# A nanobody against bacterial arsenate reductase

The target is a bacterial arsenate reductase, an enzyme that converts arsenate to arsenite. Its site is a largely helical surface with adjoining loops, where acidic residues surround several leucines.

Target sequence: MSVVLYHNPDCSKSRALKSALEDRGQSFSVISYLQTPLSRSEILAVIGLLTEPPGAMVRKDRRFSELELDPSQYGEKASAENVADLLVDHPELMQRPILRGGHRAAIGRPLEQALDLL

Starting nanobody: QVQLVESGGGLAQAGGSLRLSCAASGRTSSAGLMAWFRQPPGKEREFVAAGSKDGGKTYYADSVKGRFTISRDNAKNTVYLQMNSLKPEDTAVYYCAAAHGKKSRKEELFRYWGQGTQVTVSS

Here is the predicted structure of the unmutated complex.
Amino acid sequence: MSVVLYHNPDCSKSRALKSALEDRGQSFSVISYLQTPLSRSEILAVIGLLTEPPGAMVRKDRRFSELELDPSQYGEKASAENVADLLVDHPELMQRPILRGGHRAAIGRPLEQALDLL
Amino acid sequence: QVQLVESGGGLAQAGGSLRLSCAASGRTSSAGLMAWFRQPPGKEREFVAAGSKDGGKTYYADSVKGRFTISRDNAKNTVYLQMNSLKPEDTAVYYCAAAHGKKSRKEELFRYWGQGTQVTVSS
Repeated sequence: MSVVLYHNPDCSKSRALKSALEDRGQSFSVISYLQTPLSRSEILAVIGLLTEPPGAMVRKDRRFSELELDPSQYGEKASAENVADLLVDHPELMQRPILRGGHRAAIGRPLEQALDLL
Repeated sequence: QVQLVESGGGLAQAGGSLRLSCAASGRTSSAGLMAWFRQPPGKEREFVAAGSKDGGKTYYADSVKGRFTISRDNAKNTVYLQMNSLKPEDTAVYYCAAAHGKKSRKEELFRYWGQGTQVTVSS
């Protein structure tokens, strides 16, 4: 089973998941998505494997507000296509960490949600 | 992932009219807001008009209000600027721009830009 961590090293929760994988001896690869941005098709693939709706991949933080985005467009009813188009242009808005293994993916918030994939 | 191509610029007499078009290709959700900016000779680029994809609000700079009308054909992914009662001070390069947002006049929030089309208004 190929395990991929979508990682932001400046994020404490992302670092915690990485450490937990290492402490368990889990073999995995790391994608630092701010340095090596995901393609639209990769983002859509991750969305399709998540248990959460697509809007959960969009951070509604200060940067989201600075971009004057419409929160209702990226909420519970957000389409995967709209989310992917945003995250291609604004990878800083992608929720992290994300763990992908086999045909499943999870946002590591809380950490245990992602570890349960293993 | 959005390309913008302006057309319809050219030479007009004062008091005349021109209609600019901006065709967007690619992923239309990246053009939820489309706008026109212009750069007069020797001046900084300035906001002209904006319209959202949902057909809600249109927004105009005070200098063009009542003379210019922005409209949008979502089936063609095209935005138009109807420019009436043209003045020599409307002379500028007109740029089409697109953003994910729903409302903005801030140039820095527009991620996609066309190459521009020249409008020259003679007295």

Every structure and every effect on binding here comes from computation, not experiment. Numbering is sequential along each chain rather than an antibody scheme. Substitutions are always in the nanobody, and each mutant is compared with the parent sequence, the best design so far.

## R111K+Y112R

Problem: How is R111K+Y112R expected to bind relative to the parent sequence?

Solution: Likely better, so it becomes the parent. In CDR3, K111 gives up arginine's salt bridge and hydrogen bond to target D89 but packs against both D89 and H90. R112 replaces tyrosine's hydrogen bond and packing with a salt bridge to D89. The charge pairing thus moves along one position, though neither substitution can claim the gain alone.

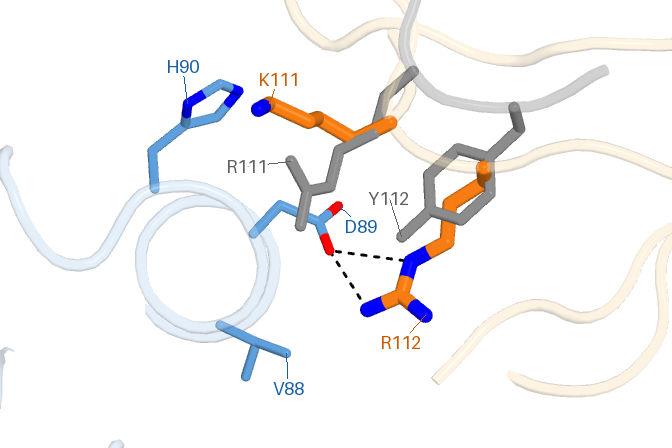
R111K+Y112R beside target V88, D89 and H90, with old side chains gray, new ones orange and target residues blue. These views use one predicted model apiece and draw its polar contacts as dashes; a bond that most other predictions lack is treated as absent in the text.

## H100S

Problem: Is H100S predicted to be a stronger or weaker binder than the parent?

Solution: Much weaker. H100, in CDR3, lies against target D85, L86 and D89 and hydrogen-bonds to D89. Serine is probably too small to do both jobs, and the mutant has no reliable pose.

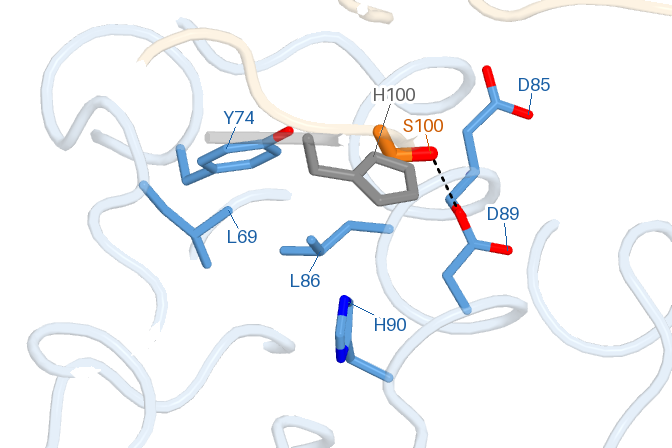
H100S near target D85, L86 and D89.

## G101Y

Problem: Does the modelled nanobody bind better with G101Y?

Solution: No, far worse. G101, in CDR3, only grazes target L67, E68 and L69. With tyrosine no dependable pose emerges, perhaps because there is no room for a ring.

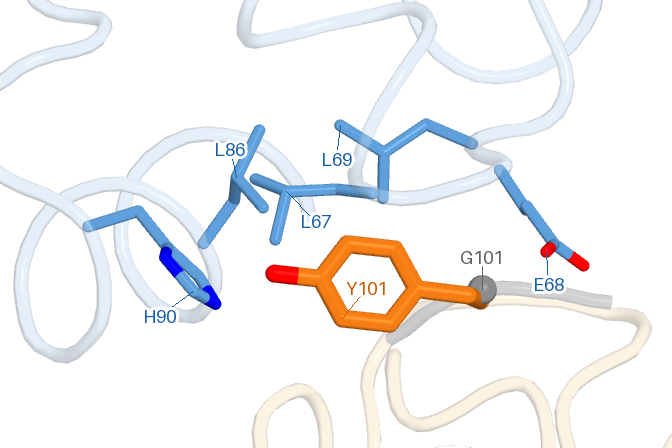
G101Y laid onto the parent's pose, near target L67, E68 and L69.

## L109K

Problem: Which is predicted to bind more strongly, L109K or the parent?

Solution: The parent. Like leucine, lysine at this CDR3 position packs against target L67, and it adds a hydrogen bond to the target's E66 backbone. That bond may not repay the cost of placing a flexible, charged chain against a leucine.

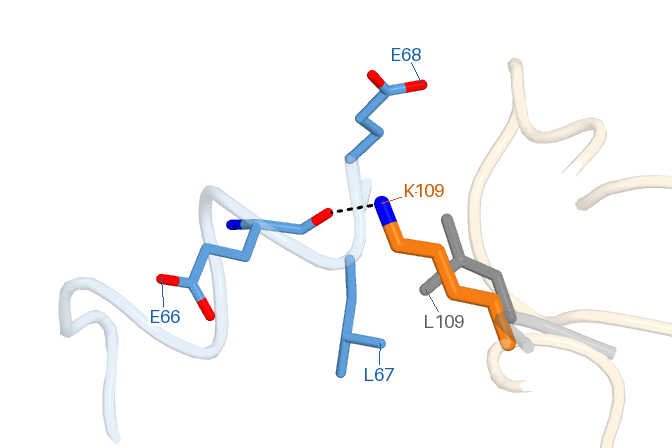
L109K beside target E66, L67 and E68.

## L109H

Problem: What is the expected effect of L109H on binding?

Solution: A large improvement, making this the new parent. Histidine keeps the contact with target L67, while neighbouring nanobody E108 gains a salt bridge to target R63. The compact ring may seat the loop better than leucine or lysine does.

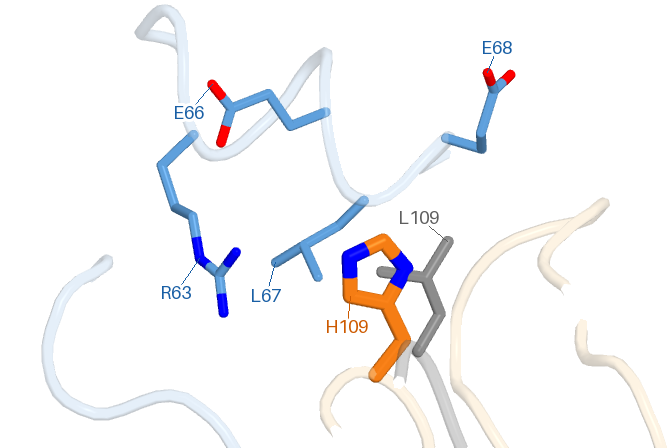
L109H beside target R63, E66 and L67.

## H109S

Problem: Should we expect a stronger or weaker binder from H109S?

Solution: A much weaker one. Serine loses the hold on target L67. Nanobody E108 also loses its bridge to target R63, and nanobody K102 its packing on target D70. Position 109 seems to need enough bulk to support the surrounding loop.

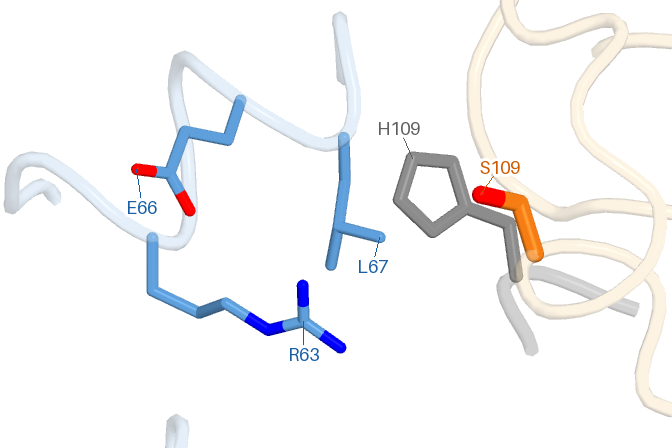
H109S near target R63, E66 and L67.

## R27S+G101P

Problem: Does R27S+G101P improve predicted binding?

Solution: No, it is far worse, with no trustworthy pose. In the parent, CDR1's R27 forms a salt bridge with target D85, hydrogen-bonds to N82 and packs against E81. Serine lacks that reach and charge, while proline constrains the CDR3 backbone. Either could be responsible.

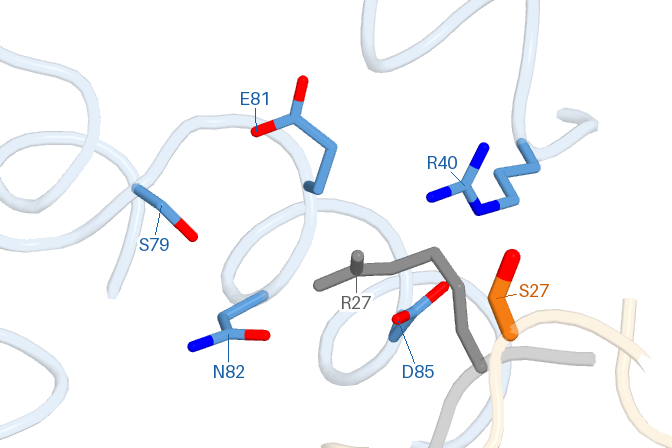
R27S laid onto the parent's pose, near target R40, E81, N82 and D85.

## G101D

Problem: Which ranks higher in predicted binding, G101D or the parent?

Solution: The parent, by a wide margin. Glycine's light touch on target L67 to L69 gives way to an uncertain pose. Nearby target E68 and D70 could repel aspartate, but since tyrosine also fares badly, limited space or a need for glycine's flexibility is the more general inference.

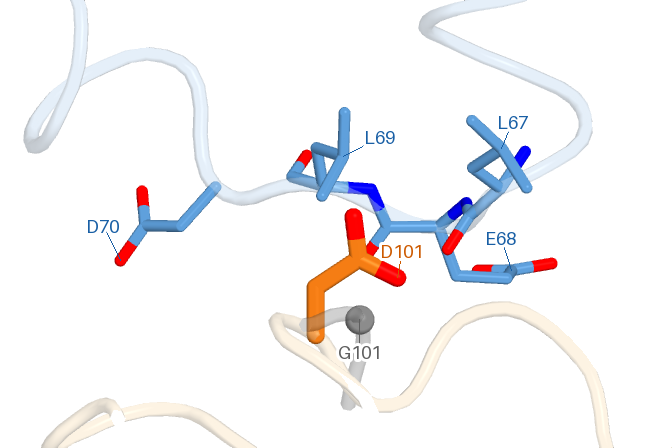
G101D laid onto the parent's pose, near target L67, E68, L69 and D70.

## A31T+R112N

Problem: What binding outcome is expected for A31T+R112N?

Solution: Likely severely impaired, with no convincing pose. A31, in CDR1, only brushes target Q73, whereas R112 makes a salt bridge to target D89 that neutral asparagine cannot. That loss is a plausible cause, but this mutant cannot separate the two substitutions.

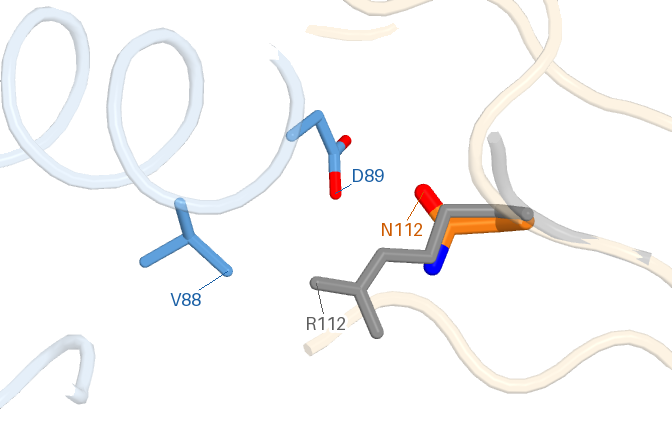
R112N laid onto the parent's pose, near target V88 and D89.

## H100N

Problem: Does the prediction make H100N stronger or weaker than the parent?

Solution: Far weaker, and its placement is uncertain. Asparagine can donate a hydrogen bond, as histidine does to target D89, but lacks the ring that rests on target D85 and L86. Polarity alone seems insufficient.

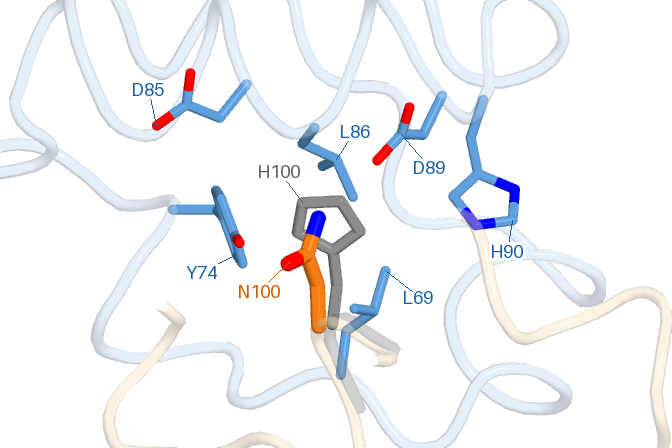
H100N laid onto the parent's pose, near target D85, L86 and D89.

## R112S

Problem: Is binding predicted to be better with R112S?

Solution: No, much worse, again without a reliable pose. Serine cannot replace arginine's salt bridge to target D89. This single substitution supports the inference that a long, positive side chain matters here.

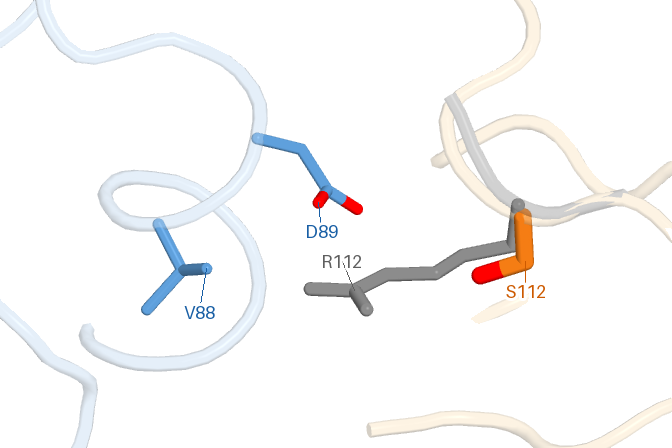
R112S laid onto the parent's pose, near target V88 and D89.

## H100Q

Problem: Between H100Q and the parent, which is the stronger computed binder?

Solution: The parent, by far, and the mutant has no dependable pose. Glutamine reaches further than serine or asparagine, yet apparently cannot reproduce histidine's fit against target D85, L86 and D89. Ring shape probably matters as well as length.

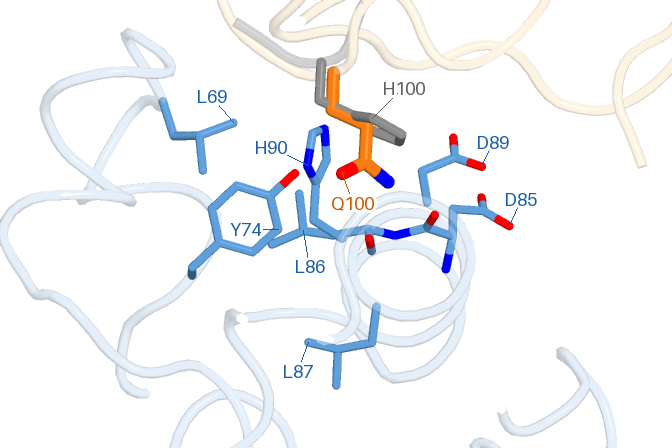
H100Q laid onto the parent's pose, near target D85, L86 and D89.

## K102L+K111R

Problem: How should we expect K102L+K111R to compare with the parent?

Solution: Much worse. In CDR3, L102 still packs against target D70, but the charge is gone, as is the backbone hydrogen bond to target E68. R111 keeps lysine's packing and adds a hydrogen bond to the target's D89 backbone, yet brings its positive charge close to target R63. Either change could hurt.

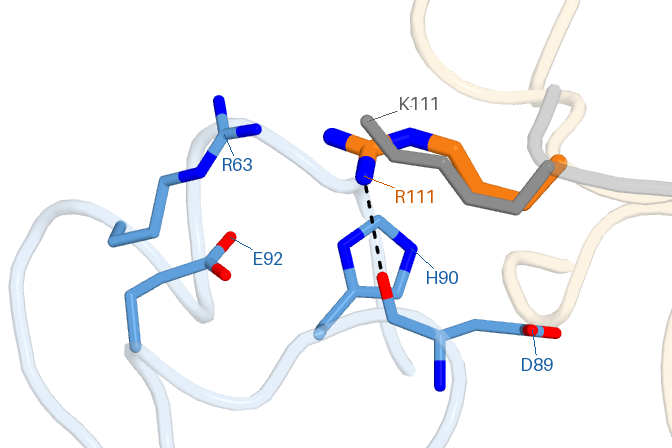
K111R beside target R63, D89, H90 and E92.

## R27A

Problem: Is R27A a stronger or weaker binder in the model?

Solution: Much weaker. Alanine hardly reaches target D85, losing the salt bridge and the contacts with target E81 and N82. CDR3 gains some contacts but loses its hold on target R63, L67 and D70. R27 appears to steady the whole interface, despite sitting near the target's positive R40.

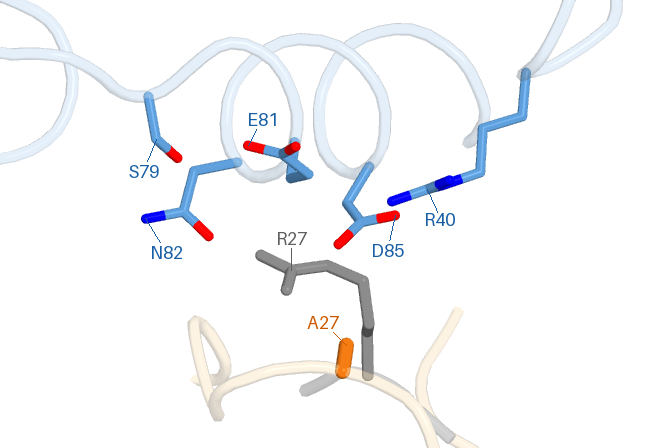
R27A near target R40, E81, N82 and D85.

## A31T

Problem: Does A31T alone give better predicted binding?

Solution: Yes, and it becomes the parent. Where alanine brushed target Q73, threonine makes no lasting contact. Instead, nanobody S29 gains a backbone hydrogen bond with target Q73, and nanobody R27 shifts from target E81 and N82 toward R40. The benefit may come indirectly from reshaping CDR1. It also points to R112N as the likely liability in A31T+R112N.

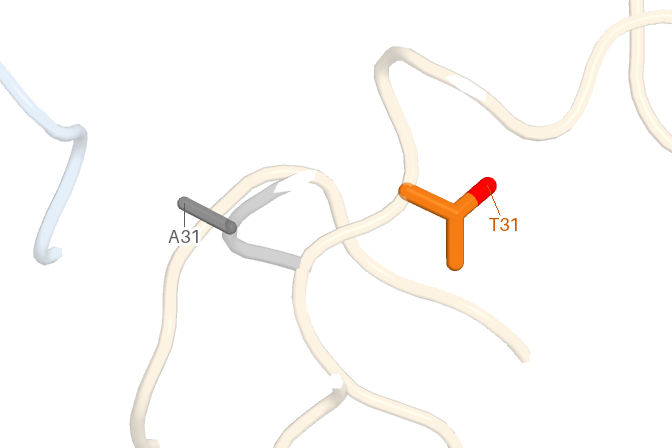
A31T, with the old binder laid onto the new pose and no target residue close enough to draw.

## R27E+G101L

Problem: Which is expected to bind more strongly, R27E+G101L or the parent?

Solution: The parent, by a long way, and the mutant cannot be placed reliably. Glutamate might suit target R40, but would face target D85 with like charge in place of a salt bridge. Leucine adds bulk where glycine skims target L67 to L69. Their effects cannot be separated.

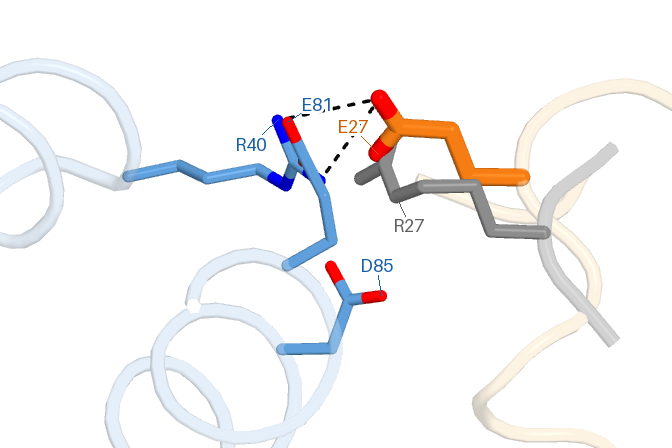
R27E near target R40, E81 and D85.

## The final design

The best design carries A31T+L109H+R111K+Y112R and is predicted to bind far better than the starting nanobody, with a confidently modelled interface.

Final sequence: QVQLVESGGGLAQAGGSLRLSCAASGRTSSTGLMAWFRQPPGKEREFVAAGSKDGGKTYYADSVKGRFTISRDNAKNTVYLQMNSLKPEDTAVYYCAAAHGKKSRKEEHFKRWGQGTQVTVSS

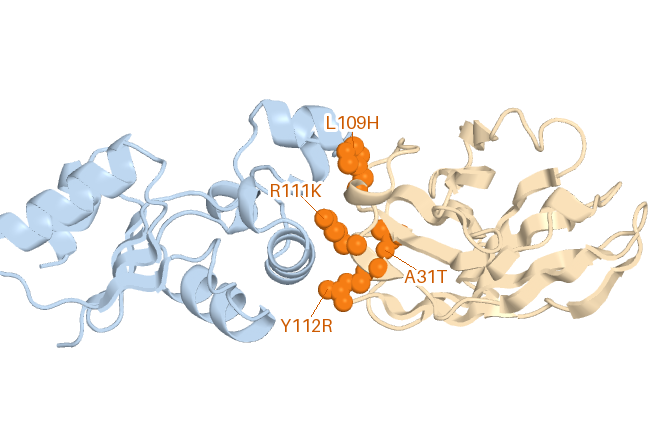
The final complex, with the target pale blue, the binder pale orange and side chains that differ from the start as orange spheres.

## What this target wants

The predictions favor positive side chains facing the target's carboxylates: R27 at D85, K102 at D70 and R112 at D89. Nanobody E108 supplies the opposite pairing with target R63, and K111 rests against target D89 and H90, although neither K102 nor K111 is tested alone.

They also favor two histidine rings: H100, which packs against target L86 and hydrogen-bonds to D89, and H109, which covers target L67. Glycine is preferred at nanobody position 101, and threonine over alanine at 31.

The changes to avoid, on these predictions, are shortening and neutralizing R27 or R112, replacing H100 with a ringless polar residue, putting serine or lysine at 109, and adding a side chain at 101.